# Editing a minibinder against bleomycin resistance protein

A glycine in a helix of the bacterial bleomycin resistance protein, having no side chain, leaves its backbone open to a partner. Nearby on this target lie arginines and an alanine-rich helix.

Target sequence: MPSSPLVPELYVSEIGRSRRFYTGVLGFALLYDRPEERFAYLVREGAALMLEQPADPARTWLAGPLEPPYGRGVNLQIAAADLGPLHAAVLAAGAPLLLPLEERWYRRDSLLLGQRQFVVQDPDGYLLRFCQDLGSRPAPDGGG

Starting binder, 67 residues: MKKKVLLKHPYGEFLVDDEYVYLRFRDVNGKKHERKIAKTDDPEDLKFYYEFVKKLLEVLEEEDKRR

Co-folded model of the target and the binder:
């Protein structure tokens, strides 16, 4: 059974590099792989994606030339329970942050709703937007 | 236990057994984490993860000092 009804497959330039980034830095778990096909199936907190380094042009599906940065026009939003350790890992890896970590609290009726997010670029240029729901707090009544 | 400690730091450890490498660390809020990262059969993976974990633990220590 697939763990997700939508599973992006990302062509990558070097499967080892991408696998190390996604599992080590971003905290994806390797559900299974096919090393002979340079393929990995990854999961993180219910999100799934596949990585594949193409080998055979006849078996590779590209809408156009594959040139860095890959994935132009697409970004993947991925929910995460806690961005703190993830952001620290991204900083430690030196991965480009197109959107630095931000936190907002916005009013919805009697509540303030909190969110954190950042956008990191993977080794081939794919954009990953990690979002954390911070829940809610009572809104101030008197503005005080 | 059969896990071998490859790196020890006040904010965490990098460990390995026959199949996997593991990261244990404490974030700036004191919450403890443990991850099974990768299989141990690739020396390039071990080199990458060792350097990454070393840097991560430095980042966590630096962030905690700012609090």
């Amino acid at each position: 059974m697939p763990s997700s009804p939508l599973v992006p497959e990302l062509y990558v330039s070097e499967i080892g590099r991408s696998r190390r980034f996604y599992t080590g830095v971003l905290g994806f778990a390797l559900l299974y792989d096919r090393p002979e096909e340079r393929f990995a199936y990854l999961v993180r907190e219910g999100a799934a994606l596949m990585l594949e380094q193409p080998a055979d042009p006849a078996r590779t599906w590209l809408a156009g030339p594959l040139e860095p940065p890959y994935g132009r026009g697409v970004n993947l939003q991925i929910a995460a329970a806690d961005l703190g350790p993830l952001h620290a890992a991204v900083l430690a890896a030196g991965a480009p942050l197109l959107l630095p970590l931000e936190e907002r609290w916005y009013r919805r009726d009697s509540l303030l709703l909190g969110q954190r997010q950042f956008v990191v670029q993977d080794p081939d240029g794919y954009l990953l937007r990690f979002c954390q729901d911070l829940g809610s707090r009572p809104a101030p009544d008197g503005g005080g | 236990m059969k896990k071998k400690v490859l790196l020890k730091h006040p904010y965490g450890e990098f460990l390995v057994d026959d199949e996997y490498v593991y990261l244990r660390f404490r974030d700036v809020n004191g919450k403890k984490h443990e991850r099974k990262i990768a299989k141990t059969d690739d020396p390039e993976d071990l080199k990458f993860y060792y350097e990454f974990v070393k840097k991560l633990l430095e980042v966590l220590e630096e962030e905690d000092k700012r609090r």

Nothing here is measured: structures and effects on binding alike are computed. Each step edits the baseline, the best design so far, and its edits are dropped unless they improve on it.

## Step 1

Will the target be bound less tightly after F25M, H33R, R35H and V59I?

Yes, far less tightly, the prediction says. In the baseline, binder Phe25 rests on target Pro85, and binder Val59 on target Ala88 and Ala92. The edited binder cannot be placed reliably, so no single edit can be blamed.

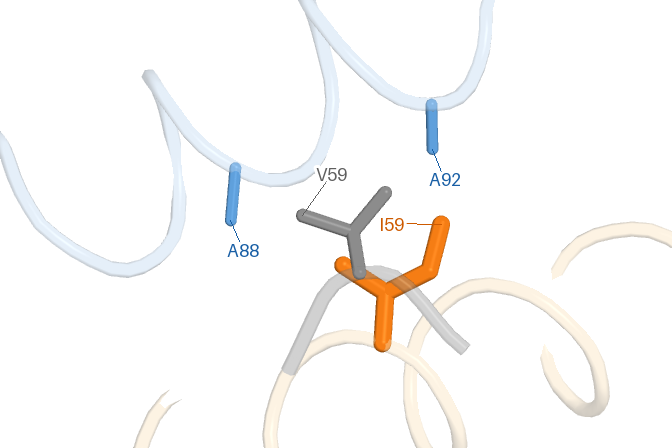
V59I beside target Ala88 and Ala92, with the old side chain gray, the new one orange and target residues blue. Dashes in these pictures mark polar contacts in a single prediction; the discussion ignores those that don't recur across predictions.

## Step 2

What do D42E, Y49F, K55R and L56I do to affinity for the target?

They lower predicted affinity sharply, leaving no dependable complex. Each edit is conservative, though Y49F removes the hydroxyl from a tyrosine that hydrogen-bonds to target Thr23, and L56I changes the branching against target Ala88 and Ala89.

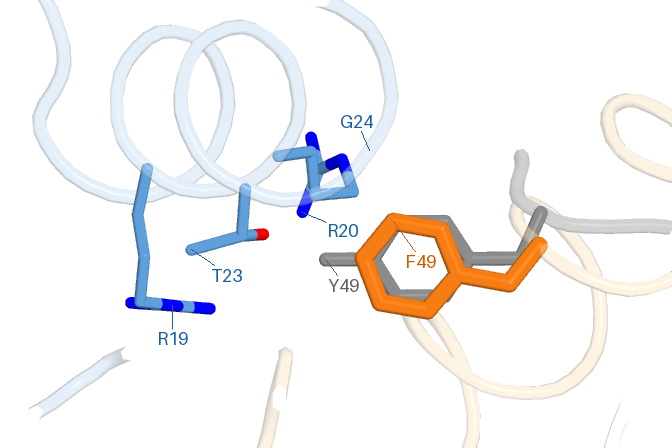
Y49F with target Arg19, Arg20, Thr23 and Gly24.

## Step 3

Would you expect R35K and E63D to help the binder engage?

No, they should hinder it greatly. Binder Arg35 and Glu63 only graze the target; Lys35 still does, while the shorter Asp63 loses touch. Binder Phe48 also leaves target Val25, which may explain part of the loss.

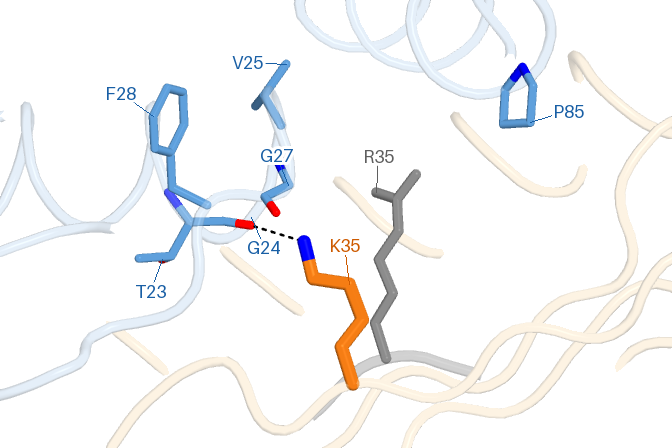
R35K near target Thr23, Gly24, Val25 and Gly27.

## Step 4

Will binding be looser after K39R, D42H, Y49F and F52L?

Yes, it is predicted to be much looser, with no clear docking position. Binder Phe52 reaches from target Gly24 and Val25 across to Ala89, Ala92 and Ala93. Leucine may cover that shallow surface poorly, though the accompanying edits could also be responsible.

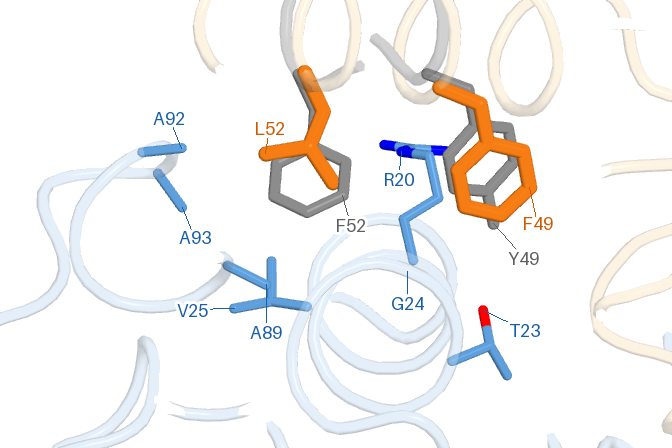
F52L and Y49F facing target Arg20, Thr23, Gly24 and Ala89.

## Step 5

What do F48M and K55R do to affinity?

Computed affinity falls steeply. Binder Phe48 lies against target Arg20 and Val25, and binder Lys55 against target Ala92. Trading a rigid ring for flexible methionine may loosen the fit, but there is no trustworthy structure to check.

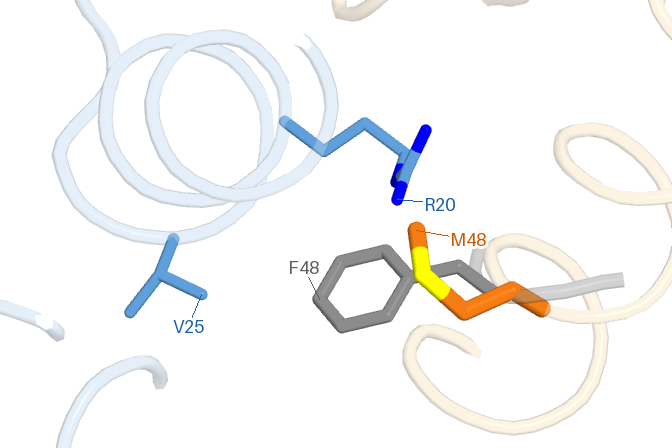
F48M beside target Arg20 and Val25.

## Step 6

Should F14L and V53A help engagement?

Yes, they should help, and both enter the baseline. Neither position keeps contact with the target before or after, and binder Asp45 loses its salt bridge to target Arg19. The contacts do not explain this gain.

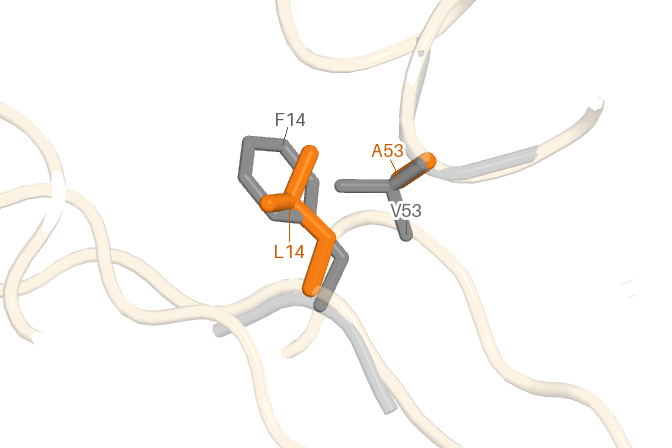
F14L and V53A, with no target residue near enough to draw.

## Step 7

Will the target be held less tightly after D27Y and A38G?

No, more tightly by prediction, and both edits are kept. Binder Asp27 sits near the like charge of target Asp82, whereas neutral Tyr27 lies on target Gly84 and Pro85. Binder position 38 makes no lasting contact, but neighbouring Ile37 now meets target Gly24, and Lys39 pairs with target Asp33. Binder Asp45 also regains target Arg19. The benefit may come from either edit.

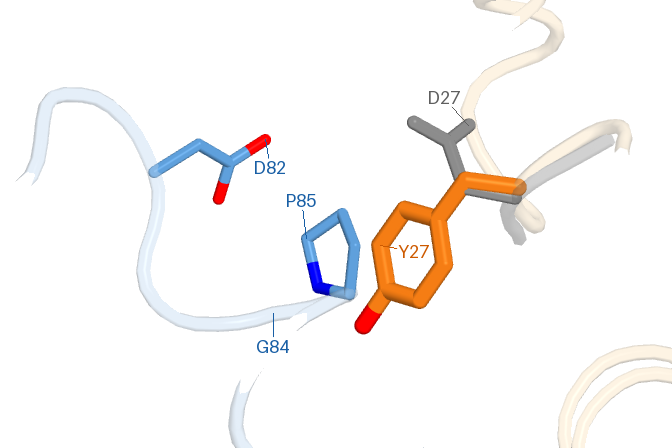
D27Y with target Asp82, Gly84 and Pro85.

## Step 8

How do Y27S and F52Y affect affinity?

They lower it greatly in the model, and no convincing complex forms. Serine lacks the ring that covers target Gly84 and Pro85. Binder Tyr52 would bring a hydroxyl to the nonpolar patch around target Val25 and Ala89, possibly a costly place to bury it.

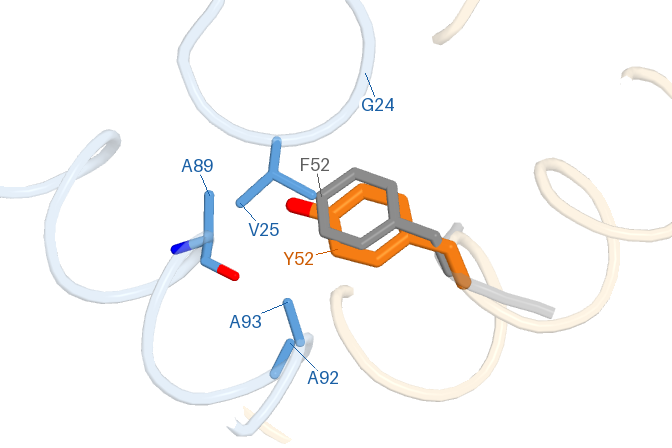
F52Y among target Gly24, Val25, Ala89, Ala92 and Ala93.

## Step 9

Would you expect Y27D, V28K, K39P and E63L to help?

No, they should hinder engagement badly. Binder Pro39 gives up the salt bridge to target Asp33 and, lacking a backbone NH, may disturb its strand. Binder Asp27 again approaches target Asp82, while binder Lys28 and Leu63 make no stable contact. Their separate effects are unknown.

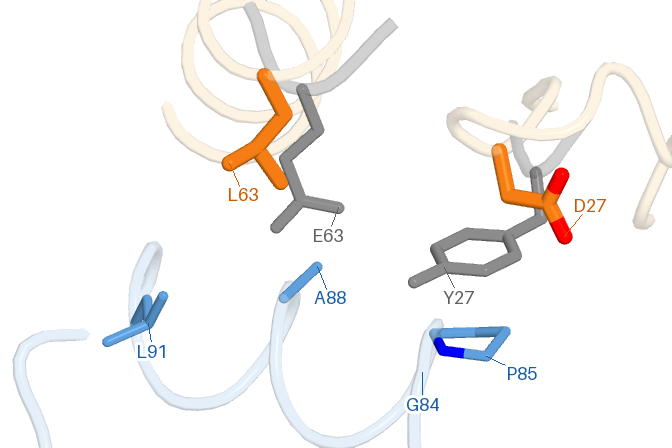
Y27D and E63L near target Gly84, Pro85, Ala88 and Leu91.

## Step 10

Will the target be bound less tightly after E44D and L60M?

Yes, much less tightly, as modelled. Binder Glu44 forms a salt bridge with target Arg20, which the shorter Asp44 hardly reaches, suggesting that length matters as well as charge. Binder Met60, like leucine, merely brushes target Ala88. Elsewhere, binder Tyr27 leaves target Gly84 and Pro85.

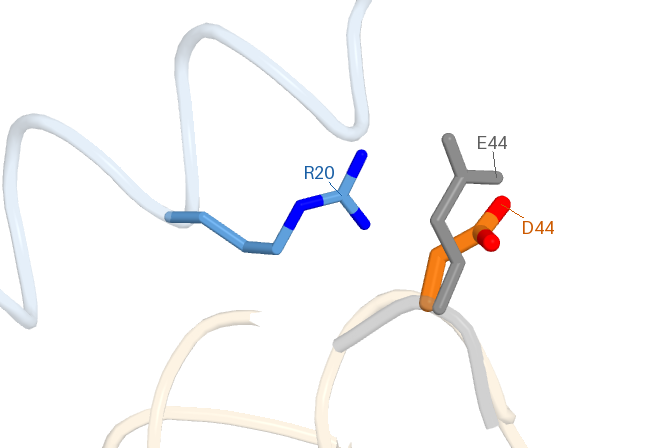
E44D beside target Arg20.

## Step 11

What do D45W and L56Y do to affinity?

Nothing meaningful; predicted affinity holds steady and the baseline stands. Binder Trp45 forfeits the salt bridges to target Arg19 and Arg20, but binder Asp41 picks up Arg19. Binder Tyr56 adds contact with target Ala92 and a hydrogen bond to the backbone of target Pro85. Gains and losses may cancel.

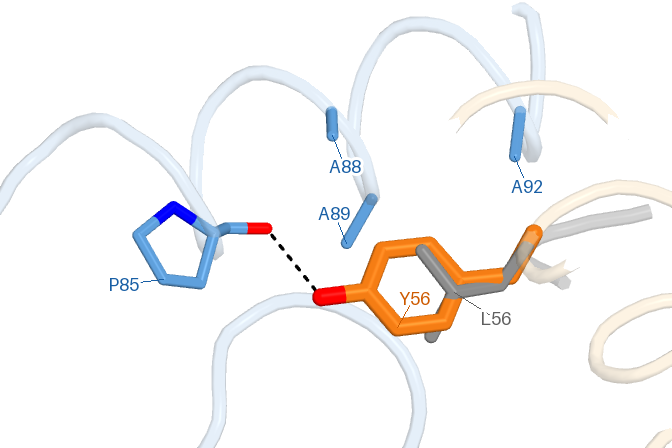
L56Y with target Pro85, Ala88, Ala89 and Ala92.

## Step 12

Are Y27I and F52W likely to help the binder engage?

No, they should be a major hindrance. Binder Trp52 hydrogen-bonds to the backbone of target Gly24, yet the binder shifts: its Phe25 leaves target Pro85, its Ile37 comes off target Gly24, and its Ile27 finds no steady partner. The larger ring may be too bulky, although it is not tested alone.

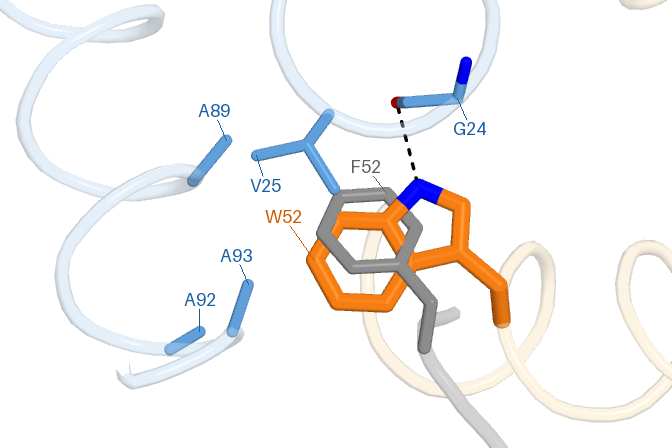
F52W against target Gly24, Val25, Ala89, Ala92 and Ala93.

## Step 13

Will binding weaken after Y27D and D45E?

Yes, a large weakening is predicted, and the binder's placement becomes uncertain. Y27D removes the ring from target Gly84 and Pro85. D45E keeps the charge facing target Arg19 and Arg20 but lengthens the side chain, perhaps spoiling the salt-bridge geometry.

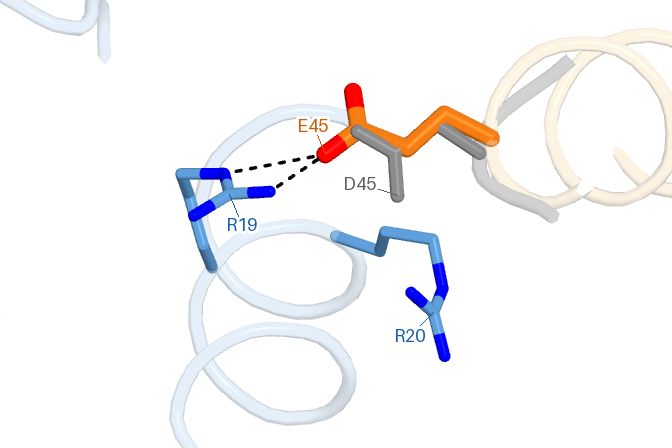
D45E facing target Arg19 and Arg20.

## Step 14

What happens to affinity with I37E and Y49E?

It is predicted to drop a long way. Binder Glu37 still meets target Gly24 but loses the backbone hydrogen bond to target Thr23. Binder Glu49 gives up tyrosine's contacts with target Arg20 and Thr23 and only skims Gly24. Carboxylates are costly to strip of water, so they probably cover this helix poorly.

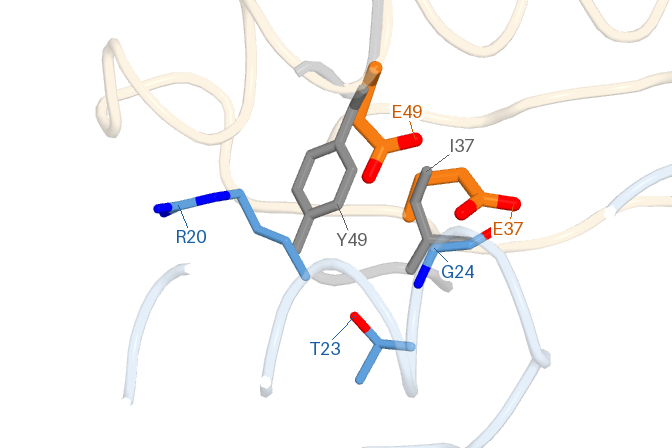
I37E and Y49E around target Arg20, Thr23 and Gly24.

## Step 15

Would you expect Y27D, T40S, Y49M and L56F to help?

Yes, they should help, and all are carried forward. Binder Met49 still covers target Arg20 and Gly24, without the hydrogen bond to Thr23, and binder Phe56 offers a broad ring to target Ala88 and Ala89. Binder Ser40 has no steady contact, but nearby Asp42 gains a salt bridge to target Arg20. Together, these changes apparently outweigh any repulsion between binder Asp27 and target Asp82.

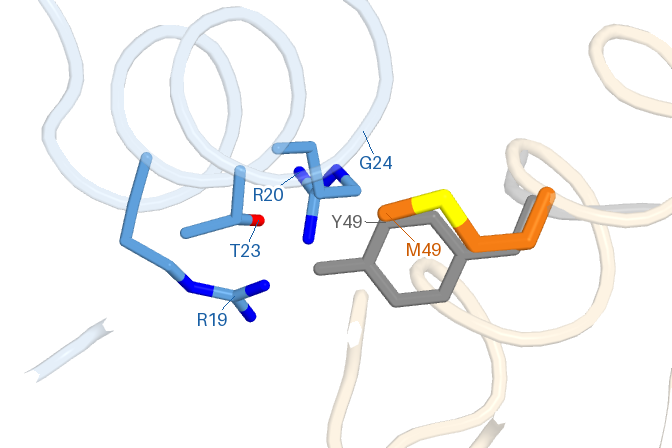
Y49M with target Arg19, Arg20, Thr23 and Gly24.

## Step 16

Will the target be held less tightly after F25R, F52I, K55R and F56L?

Yes, far less tightly in the computation. Binder Ile52 keeps target Gly24 and Ala93 but loses Val25 and Ala89. Binder Arg25 and Leu56 retain their positions' partners, and Arg55 adds a hydrogen bond to the backbone of target Ala92. Thinner coverage at position 52 is a plausible but unproven cause.

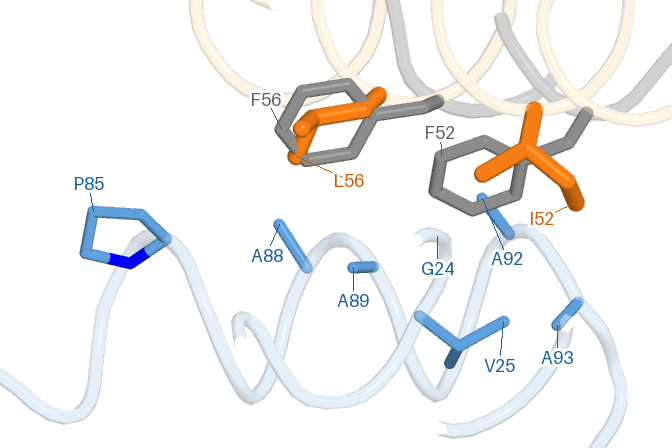
F52I and F56L facing target Gly24, Val25, Ala88, Ala89 and Ala93.

## Step 17

What do H33R, I37V, K39D and M49Y do to affinity?

They lower modelled affinity severely. Binder Asp39 cannot pair with target Asp33, and binder Val37 loses packing against target Thr23 and a backbone hydrogen bond to target Arg19. Binder Tyr49 recovers its hydrogen bond to target Thr23, seemingly too little compensation.

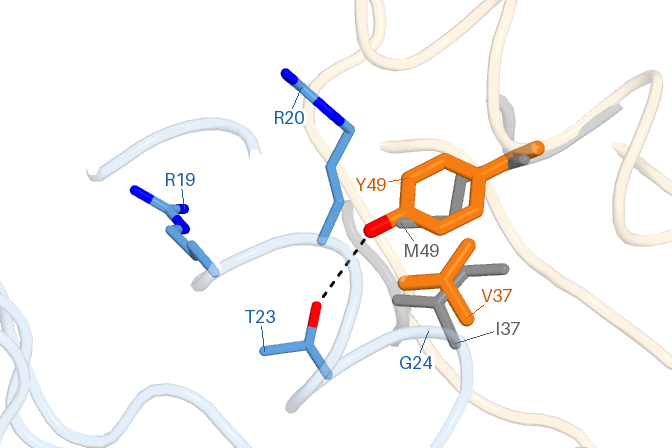
M49Y and I37V near target Arg19, Arg20, Thr23 and Gly24.

## What does this target want from a binder?

The best design comes from step 15 and is predicted to bind far better than the start, with a confidently modelled interface. It carries F14L, A38G, T40S, Y49M, V53A and L56F.

Final sequence: MKKKVLLKHPYGELLVDDEYVYLRFRDVNGKKHERKIGKSDDPEDLKFMYEFAKKFLEVLEEEDKRR

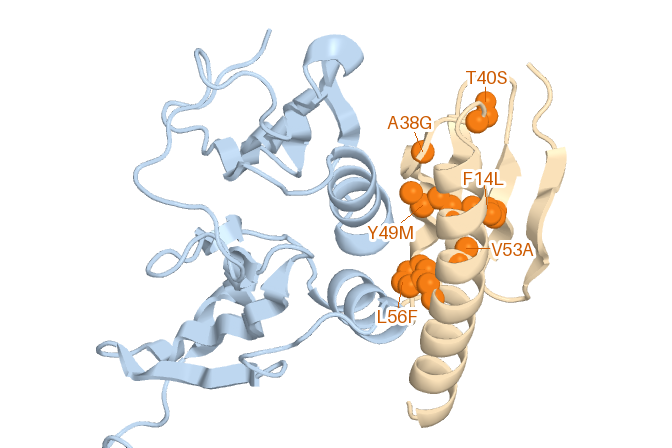
The final complex, with the target pale blue, the binder pale orange and side chains that differ from the start as orange spheres.

The predictions favor a nonpolar helical face on the binder: Phe52 spanning target Gly24, Val25, Ala89 and Ala93, Phe48 and Met49 against target Arg20, and Phe56 and Val59 along the target's alanines. From the binder's strands, Phe25 covers target Pro85, while Ile37 lies on target Thr23 and Gly24 and supplies backbone hydrogen bonds.

Around that face they favor complementary charges: binder Asp42 and Asp45 for target Arg19 and Arg20, and binder Lys39 for target Asp33. Asp45 seems replaceable when other contacts compensate.

They disfavor designs that replace binder Phe52 with smaller, larger or more polar side chains, put acids at positions 37 and 49, or give up Lys39. Because every step combines edits, these preferences remain inferences.